# Reshaping a minibinder against a Tindallia ATPase domain

The target is a histidine kinase-like ATPase domain-containing protein from Tindallia, and the sequence used here may be just one domain of it. The binding site is built from helices, with aromatic and aliphatic side chains lying beside a stretch of charged and polar ones.

Target sequence: MKEFRVEFYSDFCEVDKHSILVTDFVVDHNGNLSSEERFNINFALRELMNNAVEHGNLSDPQKKIICTATSEEECITLIVQDEGDGFDLFQKNFDDTKRDDLENRRRGIWLLEKLGFDVVVEKNKVIAQYKREGKK

The binder is a 79-residue miniprotein that meets this site with two helices.

Starting binder sequence: DDDIDDEIREVIEVVLFRIERPLRRYEEFFKRHGDTEEVKERFGYMIEDVSQYFIALFILIFDILANDPDFMRRFRRRQ

Backbone model:
Amino acid sequence: MKEFRVEFYSDFCEVDKHSILVTDFVVDHNGNLSSEERFNINFALRELMNNAVEHGNLSDPQKKIICTATSEEECITLIVQDEGDGFDLFQKNFDDTKRDDLENRRRGIWLLEKLGFDVVVEKNKVIAQYKREGKK
Amino acid sequence: DDDIDDEIREVIEVVLFRIERPLRRYEEFFKRHGDTEEVKERFGYMIEDVSQYFIALFILIFDILANDPDFMRRFRRRQ
């Protein structure tokens, strides 16, 4: 198992840079990833990191984001953690504005799931696991 | 079949709904900072995000169609 960790301040420009760095690590340690699989990994990283900047850290440039990628035999795990108070995607007590933001986040997770990720949100940490489409 | 059409429609609807987010983020940045070189750079980042959503859309549509053997047979014949 190999692990790669980046830490950066909450800025969308930093997301562009660090999503590529993490994607490169994943590609280097998971032989023969297809072009589609590489895109899916990078897309997921951008989605999770942008959420952490915008919704987790509320675009506070002094708050940090930690992203950890682990590579195992048939599973790639992406973990993105912010410095926010956490978020419950199923909470019902939001006003209408926050309900629209919550629905937007749910649909982003839906997209990642269609691309092959299992996504779990634990407070200020989002965990996305990608099982490569093996021989099955 | 009806299930394939519903699945394609749902992907399209979700992607279109998600594209609003980078657009809104850029609009808010433009309102705050106005006509600056930094705003021009942020426009490029917004376009990158939008483009990736379109790529994801095409990946998902082609994956759906690739699981339909009737489409794959007709497509190969037309080539």

All structures and binding effects described here are computed, and none has been measured. Each step makes one swap in the reference, meaning the best design so far. A swap is carried forward only if it improves predicted binding.

## The surface around the target's Phe39 and Phe43

Step 1 is Q52F, in the binder's second helix. Gln52 rests against the target's Phe39 and Phe43 and forms a hydrogen bond with its Asn42. The Q52F variant is predicted to bind less tightly than the reference, so glutamine stays.

The new ring touches the target's Phe39, Asn42, Phe43 and Arg46, but it cannot make the hydrogen bond. Elsewhere, binder Arg21 loses its salt bridge to target Glu47. An amide probably suits this spot because it can lie against rings while also satisfying a polar neighbor.

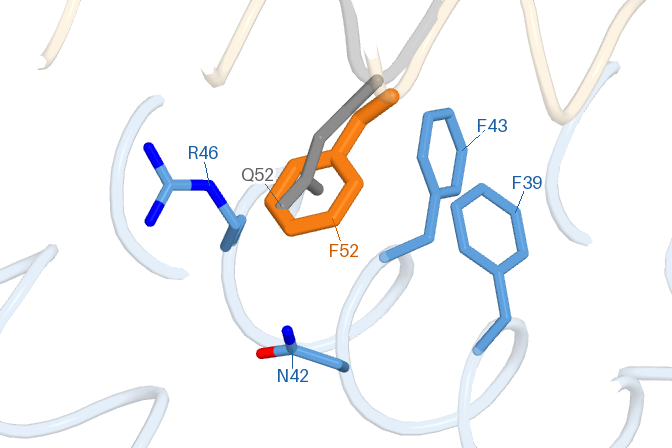
Q52F is shown with the old side chain in gray, the new one in orange, and target Phe39, Asn42, Phe43 and Arg46 in blue. Dashes in these pictures mark polar contacts in a single prediction; the text counts only contacts that most of the models share.

Step 2, A56Y, moves one turn along the helix, where the methyl group of Ala56 meets the target's Phe39 and Phe43. Bearing this swap, the binder is expected to bind far less strongly, and the reference stands.

The variant cannot be placed on the target with confidence, so its contacts are unknown. A plausible explanation is that tyrosine needs much more room than this close approach allows.

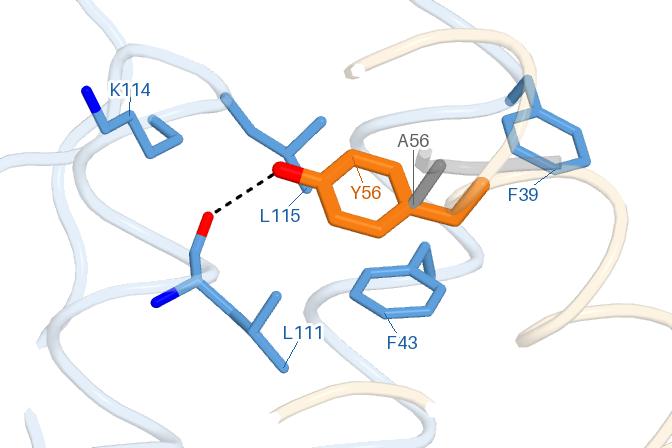
A56Y is shown with target Phe39, Phe43, Leu111, Lys114 and Leu115.

Step 3 is V15L, in the first helix, where Val15 touches the target's Leu111. Introduced into the reference, V15L produces a predicted loss in binding and is dropped.

Leucine touches the same target residue and finds no new partner. The contacts do not explain the loss, though the shorter valine may simply fit better.

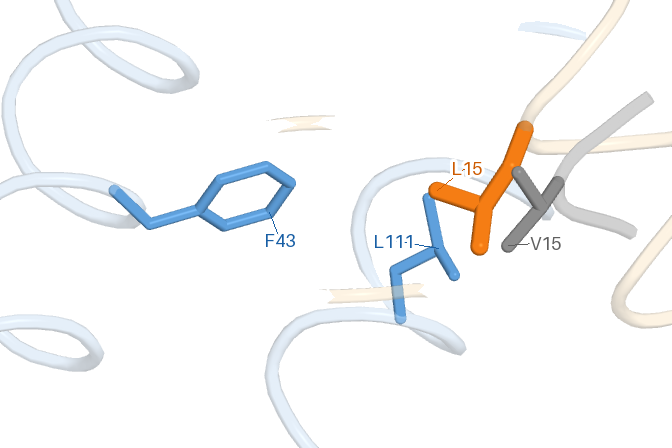
V15L appears beside target Phe43 and Leu111.

## The polar edge near the target's Glu54

Step 4, R24Q, changes a first-helix arginine that has no lasting contact with the target. In the R24Q variant, predicted recognition of the target is better, and this design becomes the reference.

Gln24 has no stable partner on the target either, and binder Arg21 gives up its salt bridge to target Glu47 and its hydrogen bond to target Asn51. These contacts do not account for the gain. Removing a charge from an arginine-rich stretch might ease repulsion within the binder, but that is conjecture.

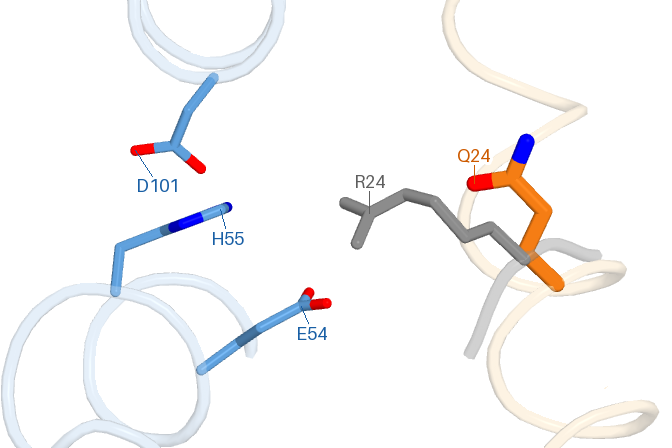
R24Q is drawn with target Glu54, His55 and Asp101.

Step 5 makes the same exchange next door, R25Q. Arg25 lies against the target's Phe12 and forms a salt bridge with its Glu54. The R25Q variant is expected to bind less tightly than the reference, so Arg25 remains.

Gln25 still touches Phe12 but no longer engages Glu54. Binder Arg21 picks up contacts with target Asn50 and Asn51, while binder Tyr45 and Gln52 each lose an interaction. Arginine likely suits position 25 because it offers both a long stem for packing and a positive tip for the acid.

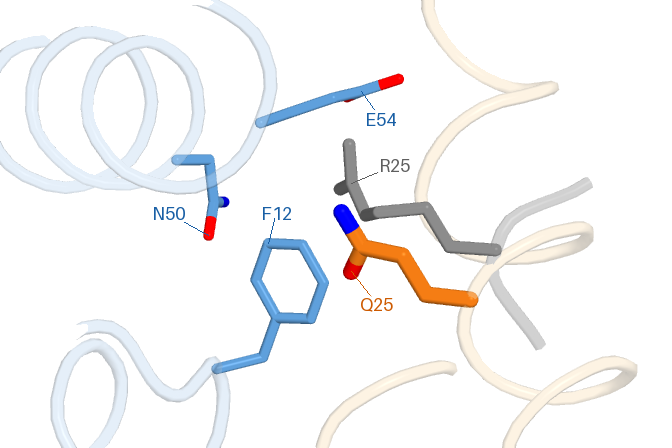
R25Q is shown among target Phe12, Asn50 and Glu54.

## The hydrophobic face around the target's Leu111

Step 6, A56L, returns to the binder alanine that sits against the target's Phe39 and Phe43. With leucine there, the binder is computed to bind far less strongly, and the swap is discarded.

Leu56 reaches both rings and also the target's Leu111 and Leu115. However, the binder's Gln52, Tyr53 and Leu60 lose their contacts with target Phe43, Leu111 and Leu115, respectively. The larger side chain seems to prop the surfaces apart, gaining contacts at the expense of its neighbors.

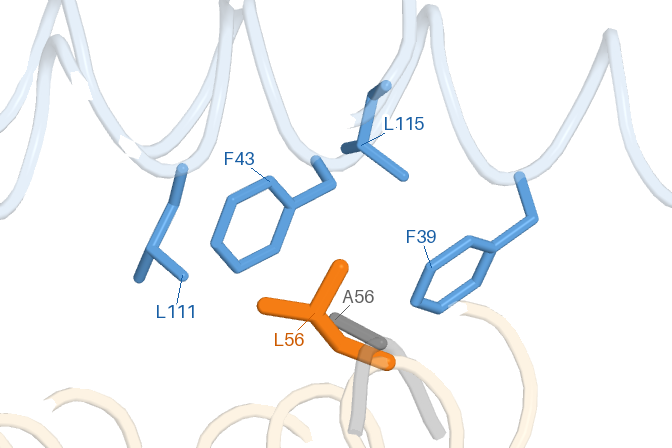
A56L is drawn with target Phe39, Phe43, Leu111 and Leu115.

Step 7 is V11W, in the first helix, where Val11 leans on the target's Trp110. Introduced into the reference, V11W produces a large loss in modelled binding, so valine is retained.

Trp11 spreads across the target's Trp110, Leu111 and Lys114, while binder Val14 loses touch with Leu111. As in the previous step, added bulk probably disturbs packing that is already close.

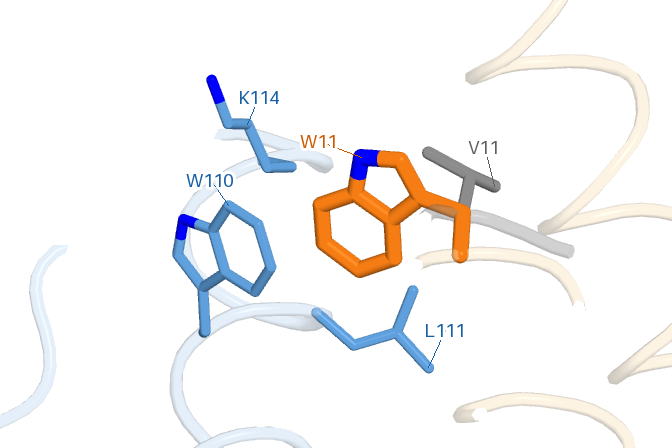
V11W appears with target Trp110, Leu111 and Lys114.

## The binder's acidic rim

Step 8, E41F, concerns a second-helix glutamate that only grazes the target's Cys13. In the E41F variant, recognition of the target is predicted to be poorer, and the reference is unchanged.

Phe41 settles against nothing on the target. Binder Arg21 gains a contact with target Asn104, but binder Gln52 loses its hydrogen bond to target Asn42. The swap likely leaves a hydrophobic ring exposed where a charged group is more comfortable.

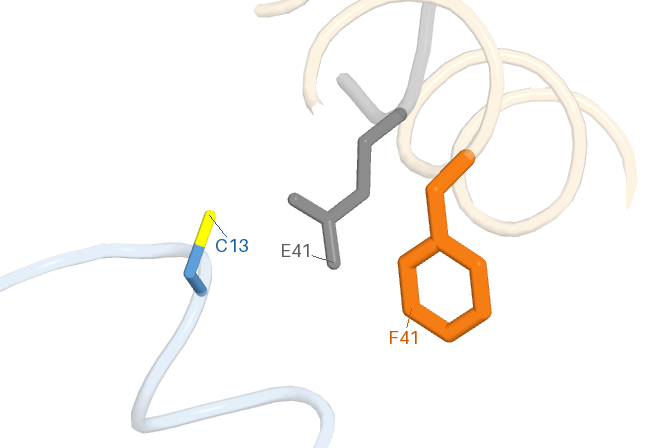
E41F is shown with target Cys13.

Step 9 is E10D, which shortens a first-helix glutamate lying against the target's Trp110. The E10D variant is expected to bind about as well as the reference, which therefore keeps Glu10.

Asp10 still touches Trp110, and binder Val15 gains a contact with target Leu111. With the charge and the partner preserved, the shorter reach appears to matter little.

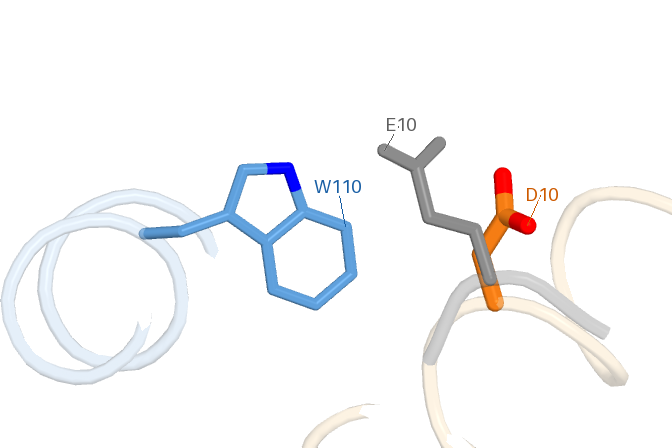
E10D is drawn beside target Trp110.

Step 10, E7D, shortens the glutamate one turn earlier, which forms a salt bridge with the target's Lys114. Bearing E7D, the binder has essentially unchanged predicted affinity, and the swap is not adopted.

Asp7 loses the bridge and makes no other persistent contact. That ion pair probably contributes little, as is common at an interface's edge, where water competes for both charges.

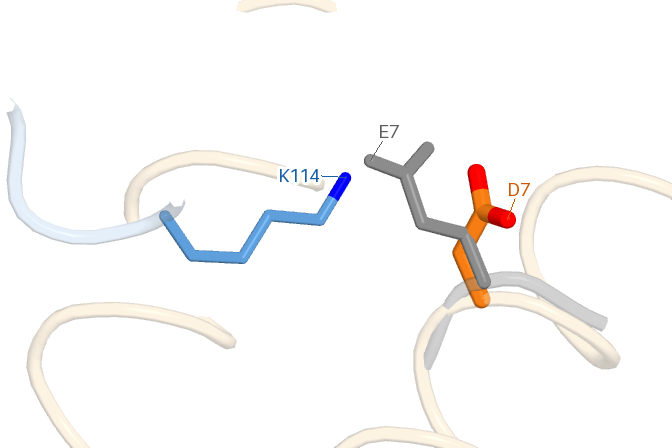
E7D is shown with target Lys114.

## The central contacts of both helices

Step 11 is V14F. In the first helix, Val14 nestles among the target's Arg107, Trp110 and Leu111. Placed in the reference, V14F produces a large predicted loss in binding and is set aside.

No reliable model of the bound variant emerges, so new contacts cannot be assigned. The space among those target side chains presumably holds a valine but is too tight for a phenyl ring.

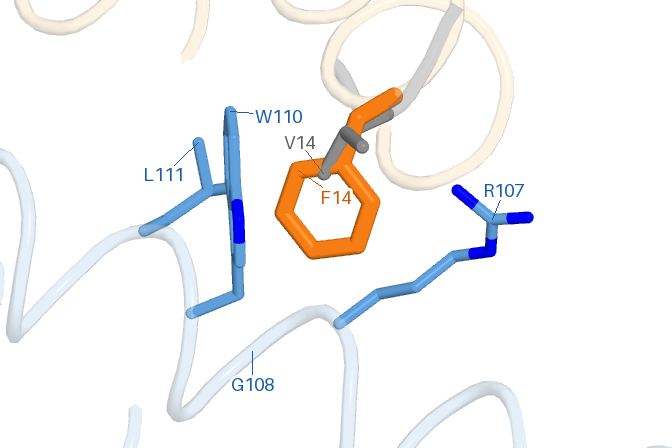
The V14F variant is laid onto the earlier design's pose, with target Arg107, Gly108, Trp110 and Leu111 drawn.

Step 12, A56P, again replaces the second-helix alanine facing the target's Phe39 and Phe43. In this variant, computed recognition of the target is far poorer, so Ala56 stays.

The bound arrangement is uncertain here too. Proline is compact, but it lacks the backbone amide hydrogen that a helix relies on, and it may distort the segment carrying the binder's Gln52, Tyr53 and Leu60.

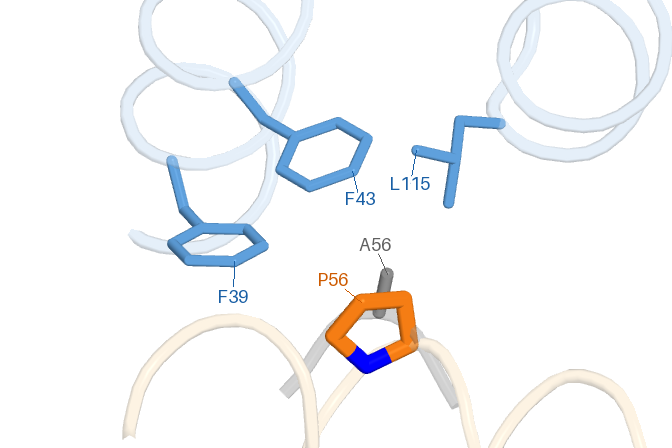
A56P appears with target Phe39, Phe43 and Leu115.

Step 13, A56G, removes the methyl group through which Ala56 touches those same target rings. The A56G variant is predicted to bind far less tightly than the reference and is not kept.

Gly56 hardly reaches the rings. Binder Gln52 loses its hydrogen bond to target Asn42, and binder Tyr53 parts from target Leu111. New salt bridges from the binder's Glu10 and Glu13 to target Arg107 do not compensate. Glycine probably leaves a gap and loosens the helix. Together, the swaps at position 56 suggest a need for a small side chain that also favors a helical backbone.

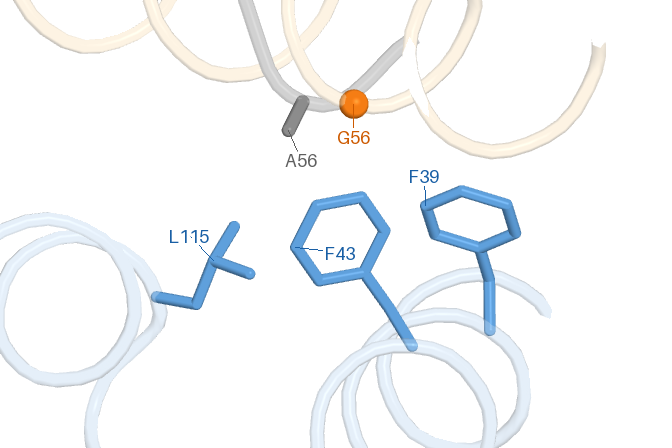
A56G is drawn with target Phe39, Phe43 and Leu115.

## The polar patch around the target's Arg46 and Glu47

Step 14 is E48Q, which neutralizes a second-helix glutamate lying against the target's Arg46. Bearing E48Q, the binder is expected to bind less strongly, so glutamate remains.

Gln48 holds no consistent contact with the target. Binder Gln52 loses its hydrogen bond to target Asn42, although binder Val15 gains contact with target Leu111. Glutamate and glutamine are nearly the same size, so attraction to the positive Arg46 may be what matters, even without a formal salt bridge.

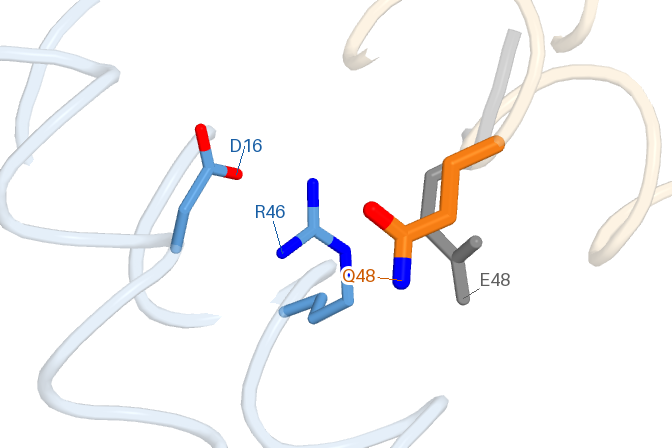
E48Q is shown with target Asp16 and Arg46.

Step 15 is R18Q, in the first helix. Arg18 forms a salt bridge with the target's Glu47, hydrogen bonds to the side chain and backbone of its Asn104, and touches its Arg107, Gly108 and Leu111. Introduced into the reference, R18Q produces a gain in predicted binding, and R18Q/R24Q becomes the new reference.

Gln18 keeps the bonds to Asn104 and the contact with Arg107, and it trades the Glu47 salt bridge for a hydrogen bond. It no longer reaches Gly108 or Leu111. A neutral amide may serve the polar partners without the cost of partly burying a positive charge beside the target's Arg107. Even a well-connected residue can leave room for improvement.

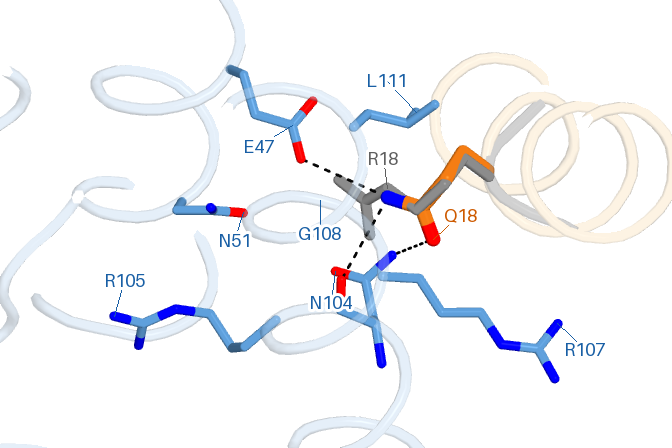
R18Q appears among target Glu47, Asn51, Asn104, Arg105, Arg107, Gly108 and Leu111.

Step 16, R21H, lies one turn farther along, where Arg21 forms a salt bridge with the target's Glu54. In the R21H variant, modelled recognition of the target is poorer, and the reference holds.

His21 hydrogen bonds to Glu54 and also touches target Asn104, while binder Glu48 loses contact with target Arg46. The cause is unclear, but the rigid polar ring may sit awkwardly here, or the change at Glu48 may contribute.

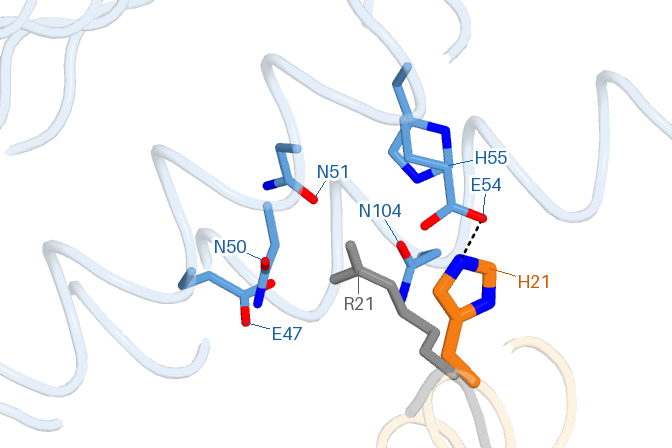
R21H is drawn with target Glu47, Asn50, Asn51, Glu54, His55 and Asn104.

Step 17 is Y45H, in the second helix, where Tyr45 rests on the target's Cys13 and Asp16. The Y45H variant is predicted to bind more tightly than the reference, and R18Q/R24Q/Y45H takes its place.

His45 fits against the target's Phe12, Val15 and Asp16. It hydrogen bonds to the backbone of Phe12 and to target Asp16, Arg46 and Asn50, and its own backbone also bonds to Arg46. Nearby, binder Arg42 exchanges a salt bridge with target Asp11 for packing against Phe12 and Cys13. The smaller ring, whose nitrogens can donate or accept hydrogen bonds, probably settles among polar groups that tyrosine cannot engage.

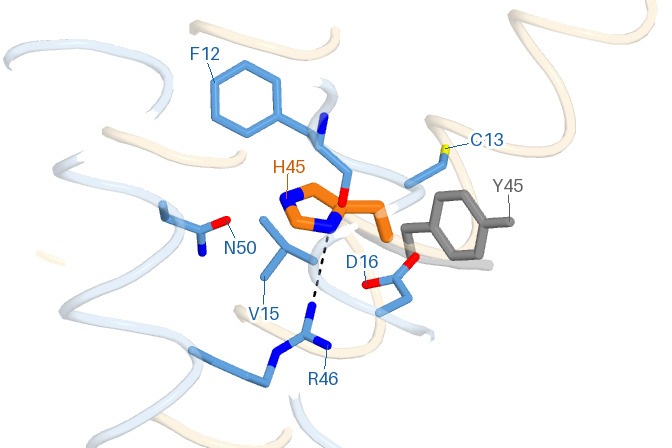
Y45H is shown with target Phe12, Cys13, Val15, Asp16, Arg46 and Asn50.

Step 18, R21L, revisits binder Arg21, which now pairs with the target's Glu54 and touches its Asn104. Bearing R21L, the binder is computed to bind with about the same strength, so the reference keeps arginine.

Leu21 retains the contact with Asn104 but has no salt bridge, and binder Gln18 stops packing against Asn104. The bridge thus appears dispensable, perhaps because binder Arg25 also pairs with Glu54. Its loss alone is therefore unlikely to explain the result with histidine at position 21.

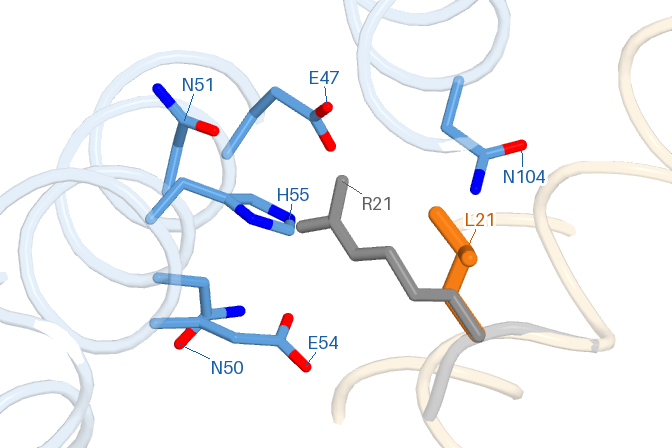
R21L appears with target Glu47, Asn50, Asn51, Glu54, His55 and Asn104.

## The interface as a whole

The best design is R18Q/R24Q/Y45H. It is predicted to bind far better than the starting binder, and its interface is modelled with confidence. In this complex, binder Gln18 still bonds to the backbone of target Asn104, although its other hydrogen bonds from step 15 no longer appear.

Final binder sequence: DDDIDDEIREVIEVVLFQIERPLQRYEEFFKRHGDTEEVKERFGHMIEDVSQYFIALFILIFDILANDPDFMRRFRRRQ

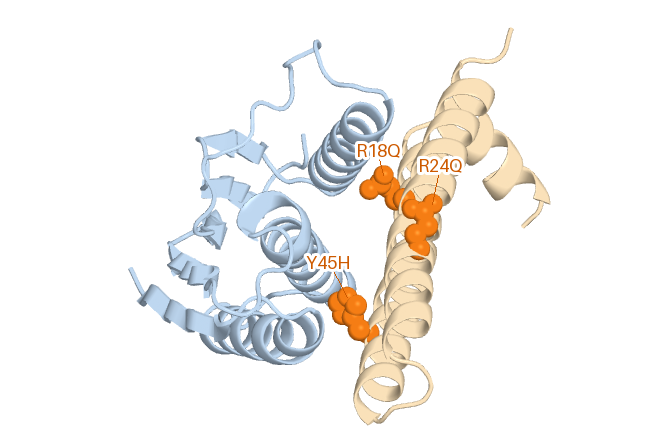
The final complex is shown with the target in pale blue, the binder in pale orange, and the side chains changed by R18Q/R24Q/Y45H as orange spheres.

On the target's hydrophobic face, the predictions favor compact binder side chains: alanine at 56 against target Phe39 and Phe43, and valines at 11, 14 and 15 against the surface formed by target Trp110 and Leu111. The binder's Tyr53, Ile55, Ile59 and Leu60 complete this packing, though no step tests them.

On the polar surface, the predictions favor neutral hydrogen-bonding groups or histidine at several binder positions: Gln18 by target Asn104, Gln52 by target Asn42, and His45 among target Asp16, Arg46 and Asn50. Charge appears useful at binder Arg25, facing target Glu54, and at binder Glu48, facing target Arg46. Glutamine is preferred to arginine at 24 despite having no lasting contact. Positions 7 and 10 tolerate a shorter acid, and position 21 accepts leucine but fares worse with histidine.

The predictions argue against phenylalanine at binder positions 41 and 52 and leucine at 15. They argue most strongly against large rings at 11 and 14, and against added bulk, proline or glycine at 56.